# Antibody substitutions at the ferredoxin-3 interface

The target was ferredoxin-3 from Cyanophyceae: MATLTGLTFGGQVWTPQFVEAVNQDKCIGCGRCFKACGRNVLILQALNENGEFVEDEEGEEIERKVMSIIHPEYCIGCQACARACPKNCYTHSPLEHN

The starting antibody Fv, numbered sequentially along each chain, was: VH: QVQLVQSGAEVKKPGSSVKVSCKASGGFIEEFLISWVRQAPGQGLEWMGWIAPFFGETNYAQKFQGRVIITADESSNTAYMELNSLKSEDTAVYYCAKGFLDPFSDDPSASRNPLRIWGQGTMVTVSS VL: DIVLTQTPLSLPVSLGDQASISCRSSQSVVDSDGDNLLHWYLQKPGQSPKLLIYKASNRRSGVPDRFSGSGSGTDFTLKISRVEAEDLGVYFCSQNDYDNRVTFGAGTKLELK

Co-folded model of the target and the binder:
């Protein structure tokens, strides 16, 4: 079992840390992580006053917005999302492979 | 459930100041646009201003410009309204109320939403 | 500034009556998305205002279907199909302008005859 690693331009070993979860209870929907990522890994989703996701914003009042992981397969493990988050919402893990 | 709980009633002399607190629970104040609205006895509702804590912005009704200061403290999840140079006509119930603030937006004034949750009100009486 | 004019200012009713309250704005309250940014609140005696209807016609969750809002642009109406004792109080219309500044109508007191 080996952890996926890469090298920097100067040959230093680097271990990608892939996005695992967003703590939506702490998320304030500011979108800093979304802007920092830029790889379509994350999406901003709306919630109503009952805590349910709103699929069509027409006809329902928005209580809050939170970030969700929609395409984790596009993540490169850079952790930019965690660095941008003012509420420390993100967890990451390395990839184990054979 | 979001709740807004305000500080207790106050009796003030003309020329003094009052500072009313509005503590939020069940949500983060950074996600709120908080307005202050007052109601004199037997009268209608009068909007005083708002604060958008995430953006660090305020907007005051012209009538109160120069006398009102609206602030927020994110660490205590509390908004404040301070009204200076009190007069007898400032005797009123003061409400805080919140609407949705979209932190992803570039402009807090673009989040034109109703005041969905109201505090219980704080009676301020200004008398000699 | 946008002025909201409510009529009537007092509306005496018997329980079970239909009630209708008008709100006229001095300017259109339609935003760039086509939404009518006019809202209705009920204030019961000794209580804070409570949102009933948002964006002219949308009932807030938990508001009975006997309440309905209609209108667009400058002319809006709140209707109660069958007035109940819990509906008594003062109804306010409200709008948010382009700077998110709020104005209220003067209120309509719904009271027993």
């Amino acid at each position: 079992m080996a952890t996926l690693t890469g090298l920097t331009f100067g040959g230093q070993v680097w271990t990608p840390q892939f996005v695992e979860a967003v703590n939506q209870d702490k998320c304030i929907g500011c979108g800093r992580c979304f802007k920092a990522c830029g790889r379509n890994v994350l999406i901003l989703q709306a919630l109503n006053e009952n805590g349910e996701f709103v699929e069509d914003e027409e006809g329902e009042e928005i209580e809050r917005k939170v970030m969700s992981i929609i395409h984790p397969e596009y993540c490169i493990g850079c952790q930019a999302c965690a660095r941008a988050c003012p509420k420390n919402c993100y967890t990451h893990s390395p990839l184990e492979h054979n | 459930q979001v709740q807004l709980v305000q500080s207790g009633a106050e009796v003030k002399k003309p020329g003094s100041s009052v500072k009313v607190s509005c503590k939020a629970s069940g949500g983060f104040i950074e996600e709120f646009l908080i307005s202050w609205v007052r109601q004199a006895p037997g009268q209608g509702l009068e909007w005083m201003g708002w604060i958008a804590p995430f953006f660090g912005e305020t907007n005051y009704a012209q009538k109160f410009q120069g006398r009102v200061i609206i602030t927020a403290d994110e660490s205590s999840n509390t908004a404040y309204m301070e009204l200076n140079s009190l007069k007898s006509e400032d005797t009123a119930v003061y409400y805080c109320a919140k609407g949705f603030l979209d932190p992803f937006s570039d402009d807090p004034s673009a989040s034109r939403n109703p005041l969905r949750i109201w505090g219980q009100g704080t009676m301020v009486t200004v008398s000699s | 500034d946008i002025v909201l004019t409510q009529t009537p200012l007092s509306l005496p009713v018997s329980l079970g009556d239909q009630a209708s309250i008008s709100c006229r704005s001095s300017q259109s309250v339609v935003d760039s998305d086509g939404d009518n940014l006019l809202h209705w609140y009920l204030q019961k005696p000794g209580q804070s205002p409570k949102l009933l209807i948002y964006k002219a016609s949308n009932r807030r969750s938990g508001v009975p279907d006997r309440f309905s809002g209609s209108g667009s642009g400058t002319d809006f109406t709140l209707k109660i199909s069958r007035v109940e004792a819990e509906d008594l109080g003062v109804y306010f219309c409200s709008q948010n302008d382009y700077d998110n500044r709020v104005t209220f109508g003067a209120g309509t007191k719904l009271e027993l005859k």

All structures and binding effects described here were computed, and none were measured.

## The heavy-chain loops and their charged neighbours

The first design carried heavy-chain Glu31Ile in CDR-H1, where the glutamate had rested against target Ile28 and formed a salt bridge with target Arg64. Computed binding went up, making this the best design so far. Isoleucine kept the Ile28 contact without the salt bridge. Elsewhere, heavy-chain Gln1 gained a hydrogen bond to target Asn50, while heavy-chain Phe28 lost its packing and light-chain Tyr54 its hydrogen bond. A branched hydrocarbon probably suited nonpolar Ile28 better than an acid did.

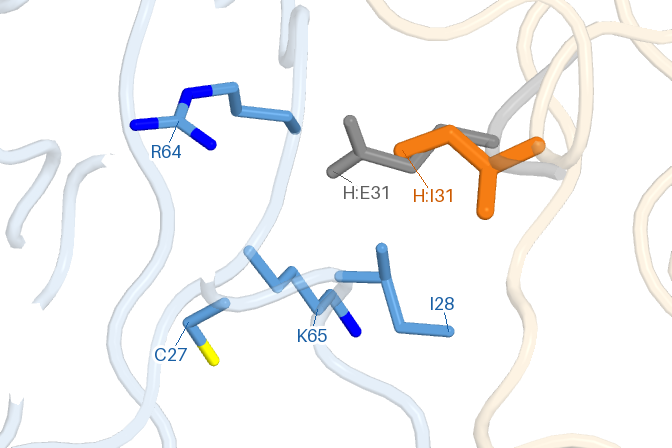
Heavy-chain Glu31Ile is shown near target Ile28 and Arg64, with the old side chain gray, the new one orange and target residues blue. Here and below, any dashes link polar atoms that lie close in one sampled model; the description keeps to bonds found in a majority of the models.

Heavy-chain Ile29Ser, Phe100Arg and Asp102Pro were tried together. Ile29 had made no lasting target contact. In CDR-H3, Phe100 had lain against target Ile62, Glu63 and Lys65, and Asp102 had paired with that lysine. The modelled interaction got much weaker, and the antibody could not be placed reliably. Losing an aromatic surface, losing a salt bridge or stiffening the loop could each have contributed.

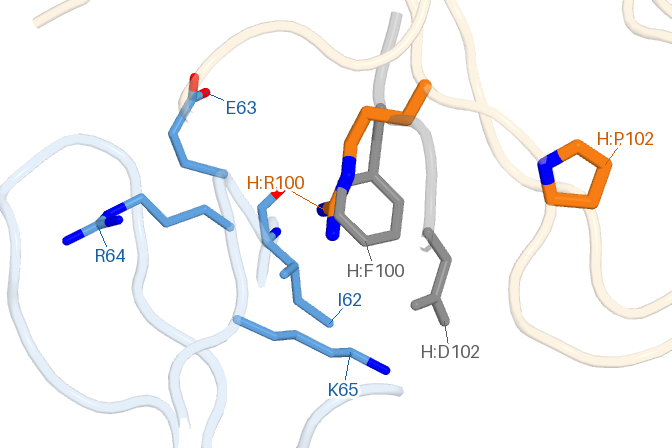
Heavy-chain Phe100Arg and Asp102Pro are laid onto the earlier pose beside target Ile62 through Lys65.

Another design combined heavy-chain Glu30Arg with light-chain Tyr54Met and Arg60Met. Glu30 had formed a salt bridge with target Lys87, Arg60 had formed one with target Glu49, and both light-chain residues had touched target Glu61. Computed binding fell sharply, with no trustworthy arrangement of the complex. Putting a positive charge opposite Lys87 and removing one opposite Glu49 plausibly hurt, though neither effect was isolated.

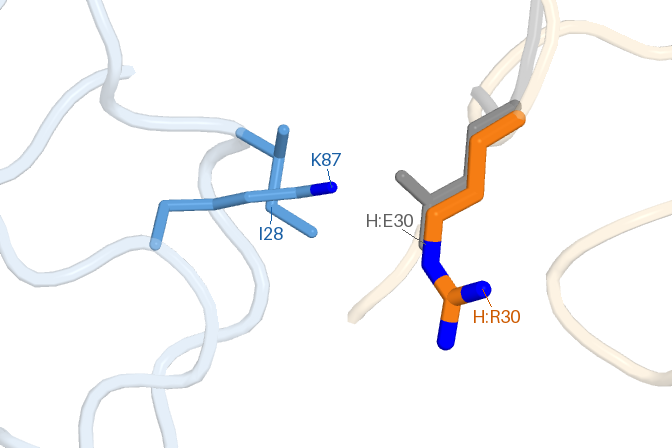
Heavy-chain Glu30Arg is overlaid on the earlier pose near target Ile28 and Lys87.

Heavy-chain Ile31Glu was paired with heavy-chain Arg116Ser in CDR-H3. Ile31 had touched target Ile28, while Arg116 had made salt bridges with target Glu49, Glu61 and Glu63. The modelled interaction became far weaker. Glu31 recovered its bridge to target Arg64, but the short serine only grazed Glu61. Undoing the favourable isoleucine probably accounted for some of the loss, and the serine's share could not be separated.

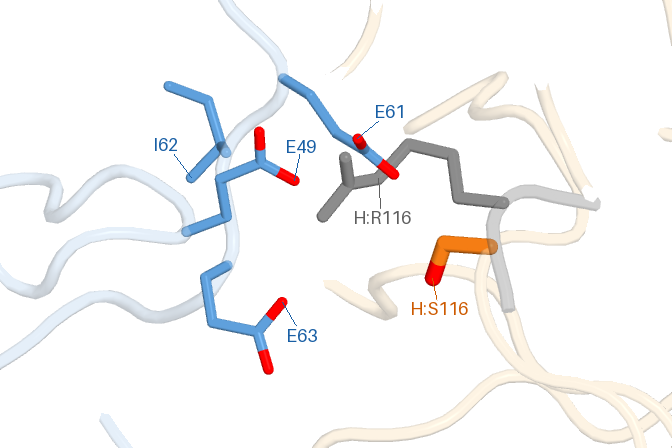
Heavy-chain Arg116Ser is shown with target Glu49, Glu61, Ile62 and Glu63.

Heavy-chain Phe104Ile replaced a CDR-H3 ring that had covered target Cys30, Gly31, Phe34, Lys35 and Leu44. Computed binding went down. Isoleucine reached only Gly31 and Leu44, and heavy-chain Arg116 lost its bridge to target Glu63. Hydrophobicity alone seemed insufficient here, since the smaller side chain could not span the patch out to the helix bearing Phe34 and Lys35.

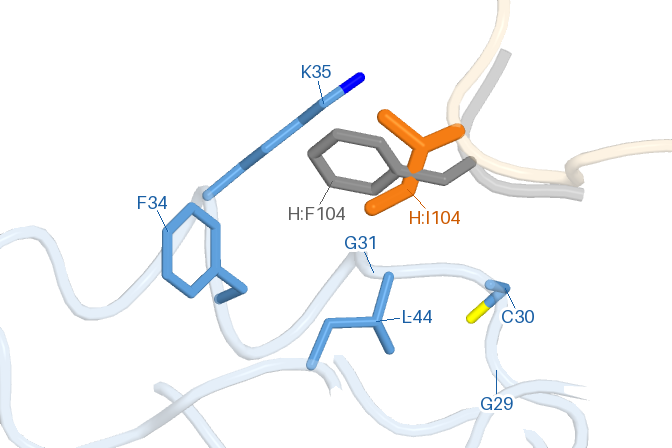
Heavy-chain Phe104Ile is shown among target Cys30, Gly31, Phe34, Lys35 and Leu44.

## Around target Ile28 and the acidic loop

Heavy-chain Phe54Tyr and light-chain Tyr54Phe came together. The heavy-chain phenylalanine, in CDR-H2, had contacted target Ile28 and Cys30, and the light-chain tyrosine, in the framework, had contacted target Glu61. The modelled interaction got stronger, and this became the best design so far. Heavy-chain Tyr54 kept the packing and added a hydrogen bond to target Arg32, while light-chain Phe54 spread along target Gly59, Glu60 and Glu61. Either the new polar contact or the broader packing could have supplied the gain.

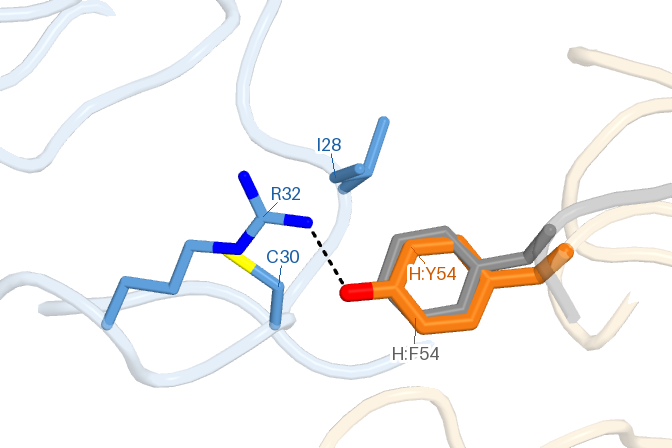
Heavy-chain Phe54Tyr is shown beside target Ile28, Cys30 and Arg32.

The next design introduced heavy-chain Ala110Glu, at a CDR-H3 position with no persistent target contact, and light-chain Phe54Arg, replacing the ring along target Gly59 to Glu61. Computed binding stayed about level, and neither substitution was kept. Glu110 likewise found no partner. Arg54 hydrogen-bonded to the backbone of Gly59 and Glu60 and touched Glu61, but light-chain Arg60 lost its bridge to target Glu49. These gains and losses may have cancelled.

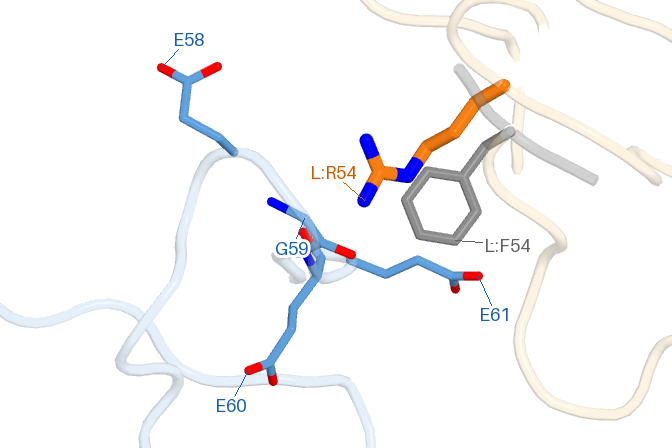
Light-chain Phe54Arg is shown along target Glu58 through Glu61.

Heavy-chain Tyr54Met exchanged the side chain that had packed against target Ile28 and Cys30 and hydrogen-bonded to target Arg32. A large drop in computed binding followed. Methionine merely brushed Ile28, and heavy-chain Pro103 also lost contact with Cys30. A flexible chain apparently could not replace the ring's flat surface and hydroxyl.

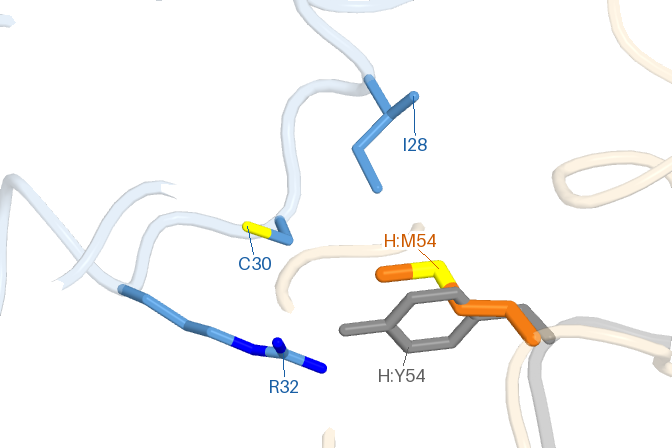
Heavy-chain Tyr54Met is shown with target Ile28, Cys30 and Arg32.

Heavy-chain Ile31Met lengthened the side chain resting on target Ile28. The modelled interaction got much weaker. Methionine still touched Ile28, as heavy-chain Phe28 now did, but heavy-chain Tyr54 lost both Ile28 and its hydrogen bond to target Arg32. Heavy-chain Phe100 also left target Glu63. The longer side chain seemed to disturb how its neighbours sat.

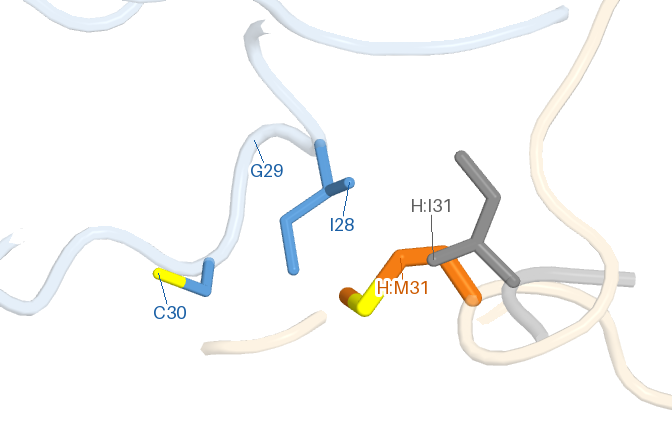
Heavy-chain Ile31Met is shown near target Ile28, Gly29 and Cys30.

With heavy-chain Tyr54Ile, a branched aliphatic residue took the position facing target Ile28, Cys30 and Arg32. Computed binding went down, though less than with methionine. Isoleucine made only marginal contact with Ile28 and could offer no side-chain hydrogen bond. Both replacements suggested that this site favoured an aromatic ring's reach.

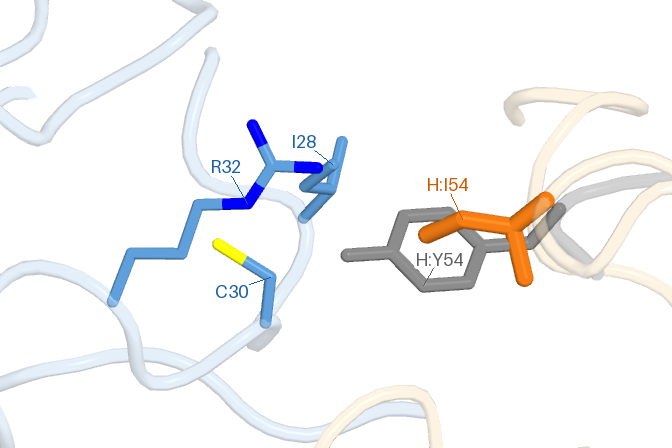
Heavy-chain Tyr54Ile is shown facing target Ile28, Cys30 and Arg32.

Heavy-chain Phe28Ser was combined with light-chain Asn96Ile. Phe28 had skimmed target Asp25, Lys26 and Ile28, whereas Asn96, in CDR-L3, had no regular target partner. The modelled interaction weakened. Neither new residue held a contact with the target. So little direct contact changed that the cause remained unclear, although altered loop shape was a possibility.

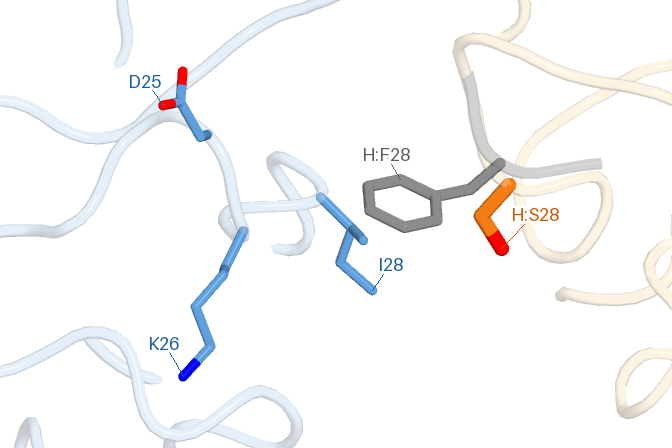
Heavy-chain Phe28Ser is shown beside target Asp25, Lys26 and Ile28.

Heavy-chain Ile31Leu and Tyr54Met were then tried with light-chain Asn58Ser. Both heavy-chain residues had touched target Ile28, with Tyr54 also engaging target Cys30 and Arg32. Asn58, in CDR-L2, had only grazed target Glu58 and Gly59. Computed binding dropped steeply, and the position of the antibody became uncertain. Tyr54Met had been very costly alone, so it probably contributed here too.

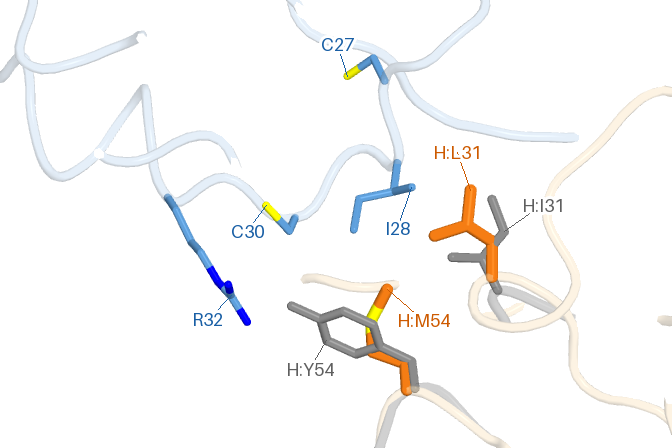
Heavy-chain Tyr54Met and Ile31Leu are shown near target Cys27, Ile28, Cys30 and Arg32.

Light-chain Phe54His put a smaller, more polar ring where phenylalanine had lined target Gly59, Glu60 and Glu61. Computed binding was essentially unchanged, and phenylalanine was retained. Histidine made just a slight contact with Gly59, suggesting that close packing at this position mattered little.

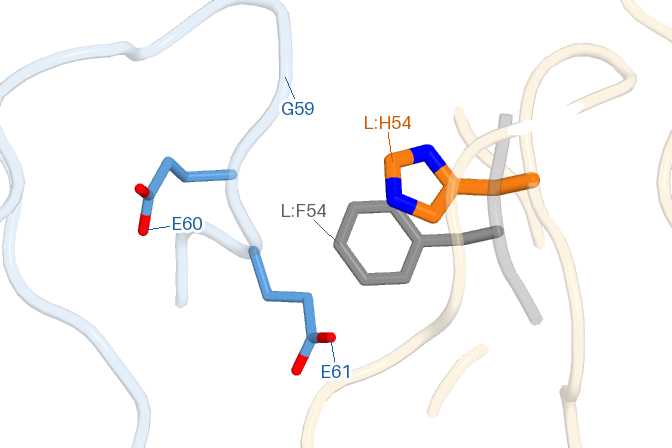
Light-chain Phe54His is shown alongside target Gly59, Glu60 and Glu61.

Heavy-chain Ile31Leu was also tried alone, moving the branch point of the side chain against target Ile28. The modelled interaction got weaker. Leucine still packed against Ile28, so the contacts did not explain the difference. With glutamate, methionine and leucine all faring worse, the position seemed to prefer isoleucine's particular shape, branched close to the backbone.

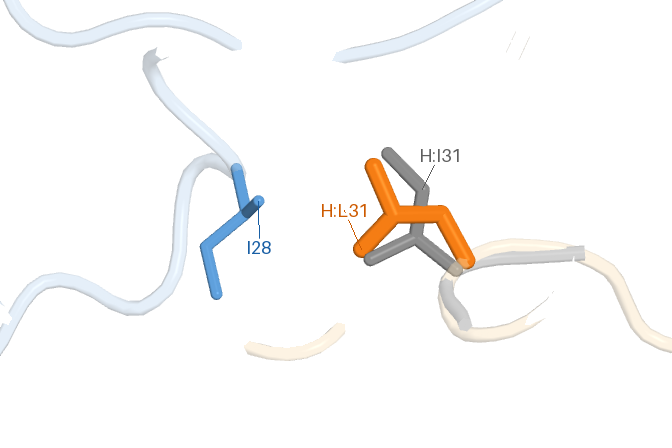
Heavy-chain Ile31Leu is shown next to target Ile28.

## CDR-H3 and the surface around target Glu61

Heavy-chain Pro103Leu, Pro114Asn and Arg116Ser altered CDR-H3 together. Pro103 had touched target Gly29 and Cys30, Pro114 had lacked a stable contact, and Arg116 had paired with target Glu49, Glu61 and Glu63. Computed binding went up, giving a new best design so far.

Leu103 packed against target Ile28 and Cys30, while Asn114 and Ser116 only brushed Glu61. Heavy-chain Arg112 gained a hydrogen bond to the backbone of target Glu57, and heavy-chain Phe28 and Ile31 gained packing on target Ile28 and Arg64, respectively. Heavy-chain Tyr54 lost target Cys30, and heavy-chain Asp102 lost its packing on target Lys65 but kept the salt bridge. Removing the prolines may have let the loop settle differently, and Arg116's salt bridges were evidently dispensable in this setting.

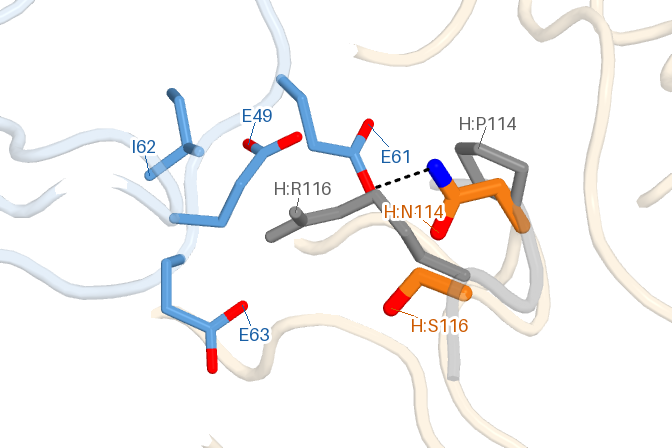
Heavy-chain Arg116Ser and Pro114Asn are shown with target Glu49, Glu61, Ile62 and Glu63.

Heavy-chain Asn114Pro restored proline where asparagine had lightly touched target Glu61. Computed binding went down, so asparagine stayed. Proline held no target contact, heavy-chain Phe28 lost target Lys26 and Ile28, and heavy-chain Ile31 lost target Arg64, although light-chain Arg60 gained Glu61. This isolated a benefit of Asn114, probably through backbone freedom more than direct contact.

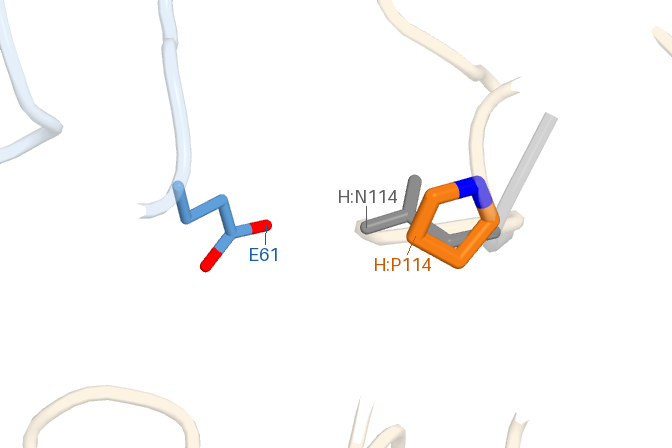
Heavy-chain Asn114Pro is shown near target Glu61.

Light-chain Phe54Arg was tried on its own, replacing a ring that now lay against target Glu60 and Glu61. The modelled interaction remained about as strong, and the substitution was not carried forward. Arginine preserved the packing and added a salt bridge to Glu61. The cost of taking water away from the charges may have offset their attraction.

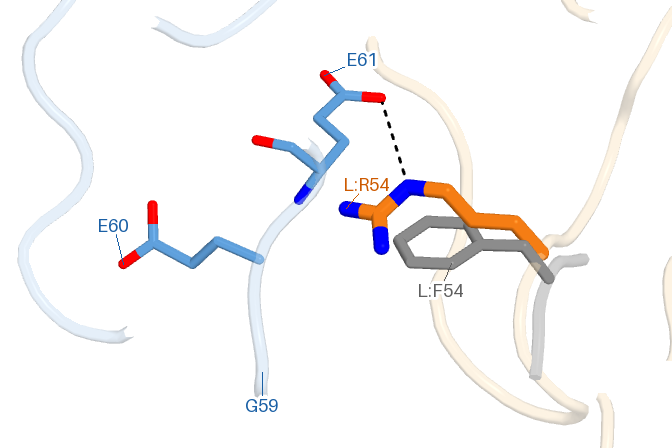
Light-chain Phe54Arg is shown beside target Gly59, Glu60 and Glu61.

## What the target favoured

The best design overall carried heavy-chain Glu31Ile, Phe54Tyr, Pro103Leu, Pro114Asn and Arg116Ser, plus light-chain Tyr54Phe. Its computed binding was far above that of the starting antibody, and its interface was predicted with confidence.

Its sequence was: VH: QVQLVQSGAEVKKPGSSVKVSCKASGGFIEIFLISWVRQAPGQGLEWMGWIAPYFGETNYAQKFQGRVIITADESSNTAYMELNSLKSEDTAVYYCAKGFLDLFSDDPSASRNNLSIWGQGTMVTVSS VL: DIVLTQTPLSLPVSLGDQASISCRSSQSVVDSDGDNLLHWYLQKPGQSPKLLIFKASNRRSGVPDRFSGSGSGTDFTLKISRVEAEDLGVYFCSQNDYDNRVTFGAGTKLELK

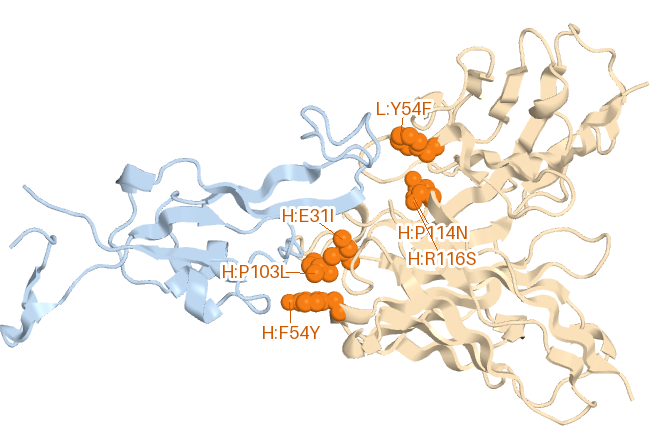
The whole final complex shows the target in pale blue, the antibody in pale orange and the side chains differing from the start as orange spheres.

The predictions favoured well-fitted hydrophobic cover over the target surface from Ile28 to Lys35. On the heavy chain, that meant isoleucine at 31, tyrosine at 54 reaching target Arg32, and phenylalanine at 104 extending to target Phe34 and Leu44. Heavy-chain Phe28 and Leu103 joined this patch, and Phe100 covered target Ile62 through Lys65, though none of these was changed alone. At heavy-chain 114, asparagine was preferred to proline.

Complementary charges surrounded this packing. Heavy-chain Glu30, Lys98 and Asp102 paired with target Lys87, Glu63 and Lys65, respectively, while heavy-chain Arg112 and light-chain Lys55 engaged the acidic loop at target Glu57 to Glu60. Their individual worth was untested, as was the possible repulsion between light-chain Asp35 and target Glu58. Light-chain 54 tolerated phenylalanine, histidine or arginine.

The predictions argued against aliphatic replacements for the heavy-chain rings at 54 and 104, against treating leucine or methionine as equivalents of heavy-chain Ile31, and, less certainly, against disrupting the pairings with target Lys65 and Lys87. An extra salt bridge did not by itself bring stronger computed binding, and side-chain shape appeared to be the better guide.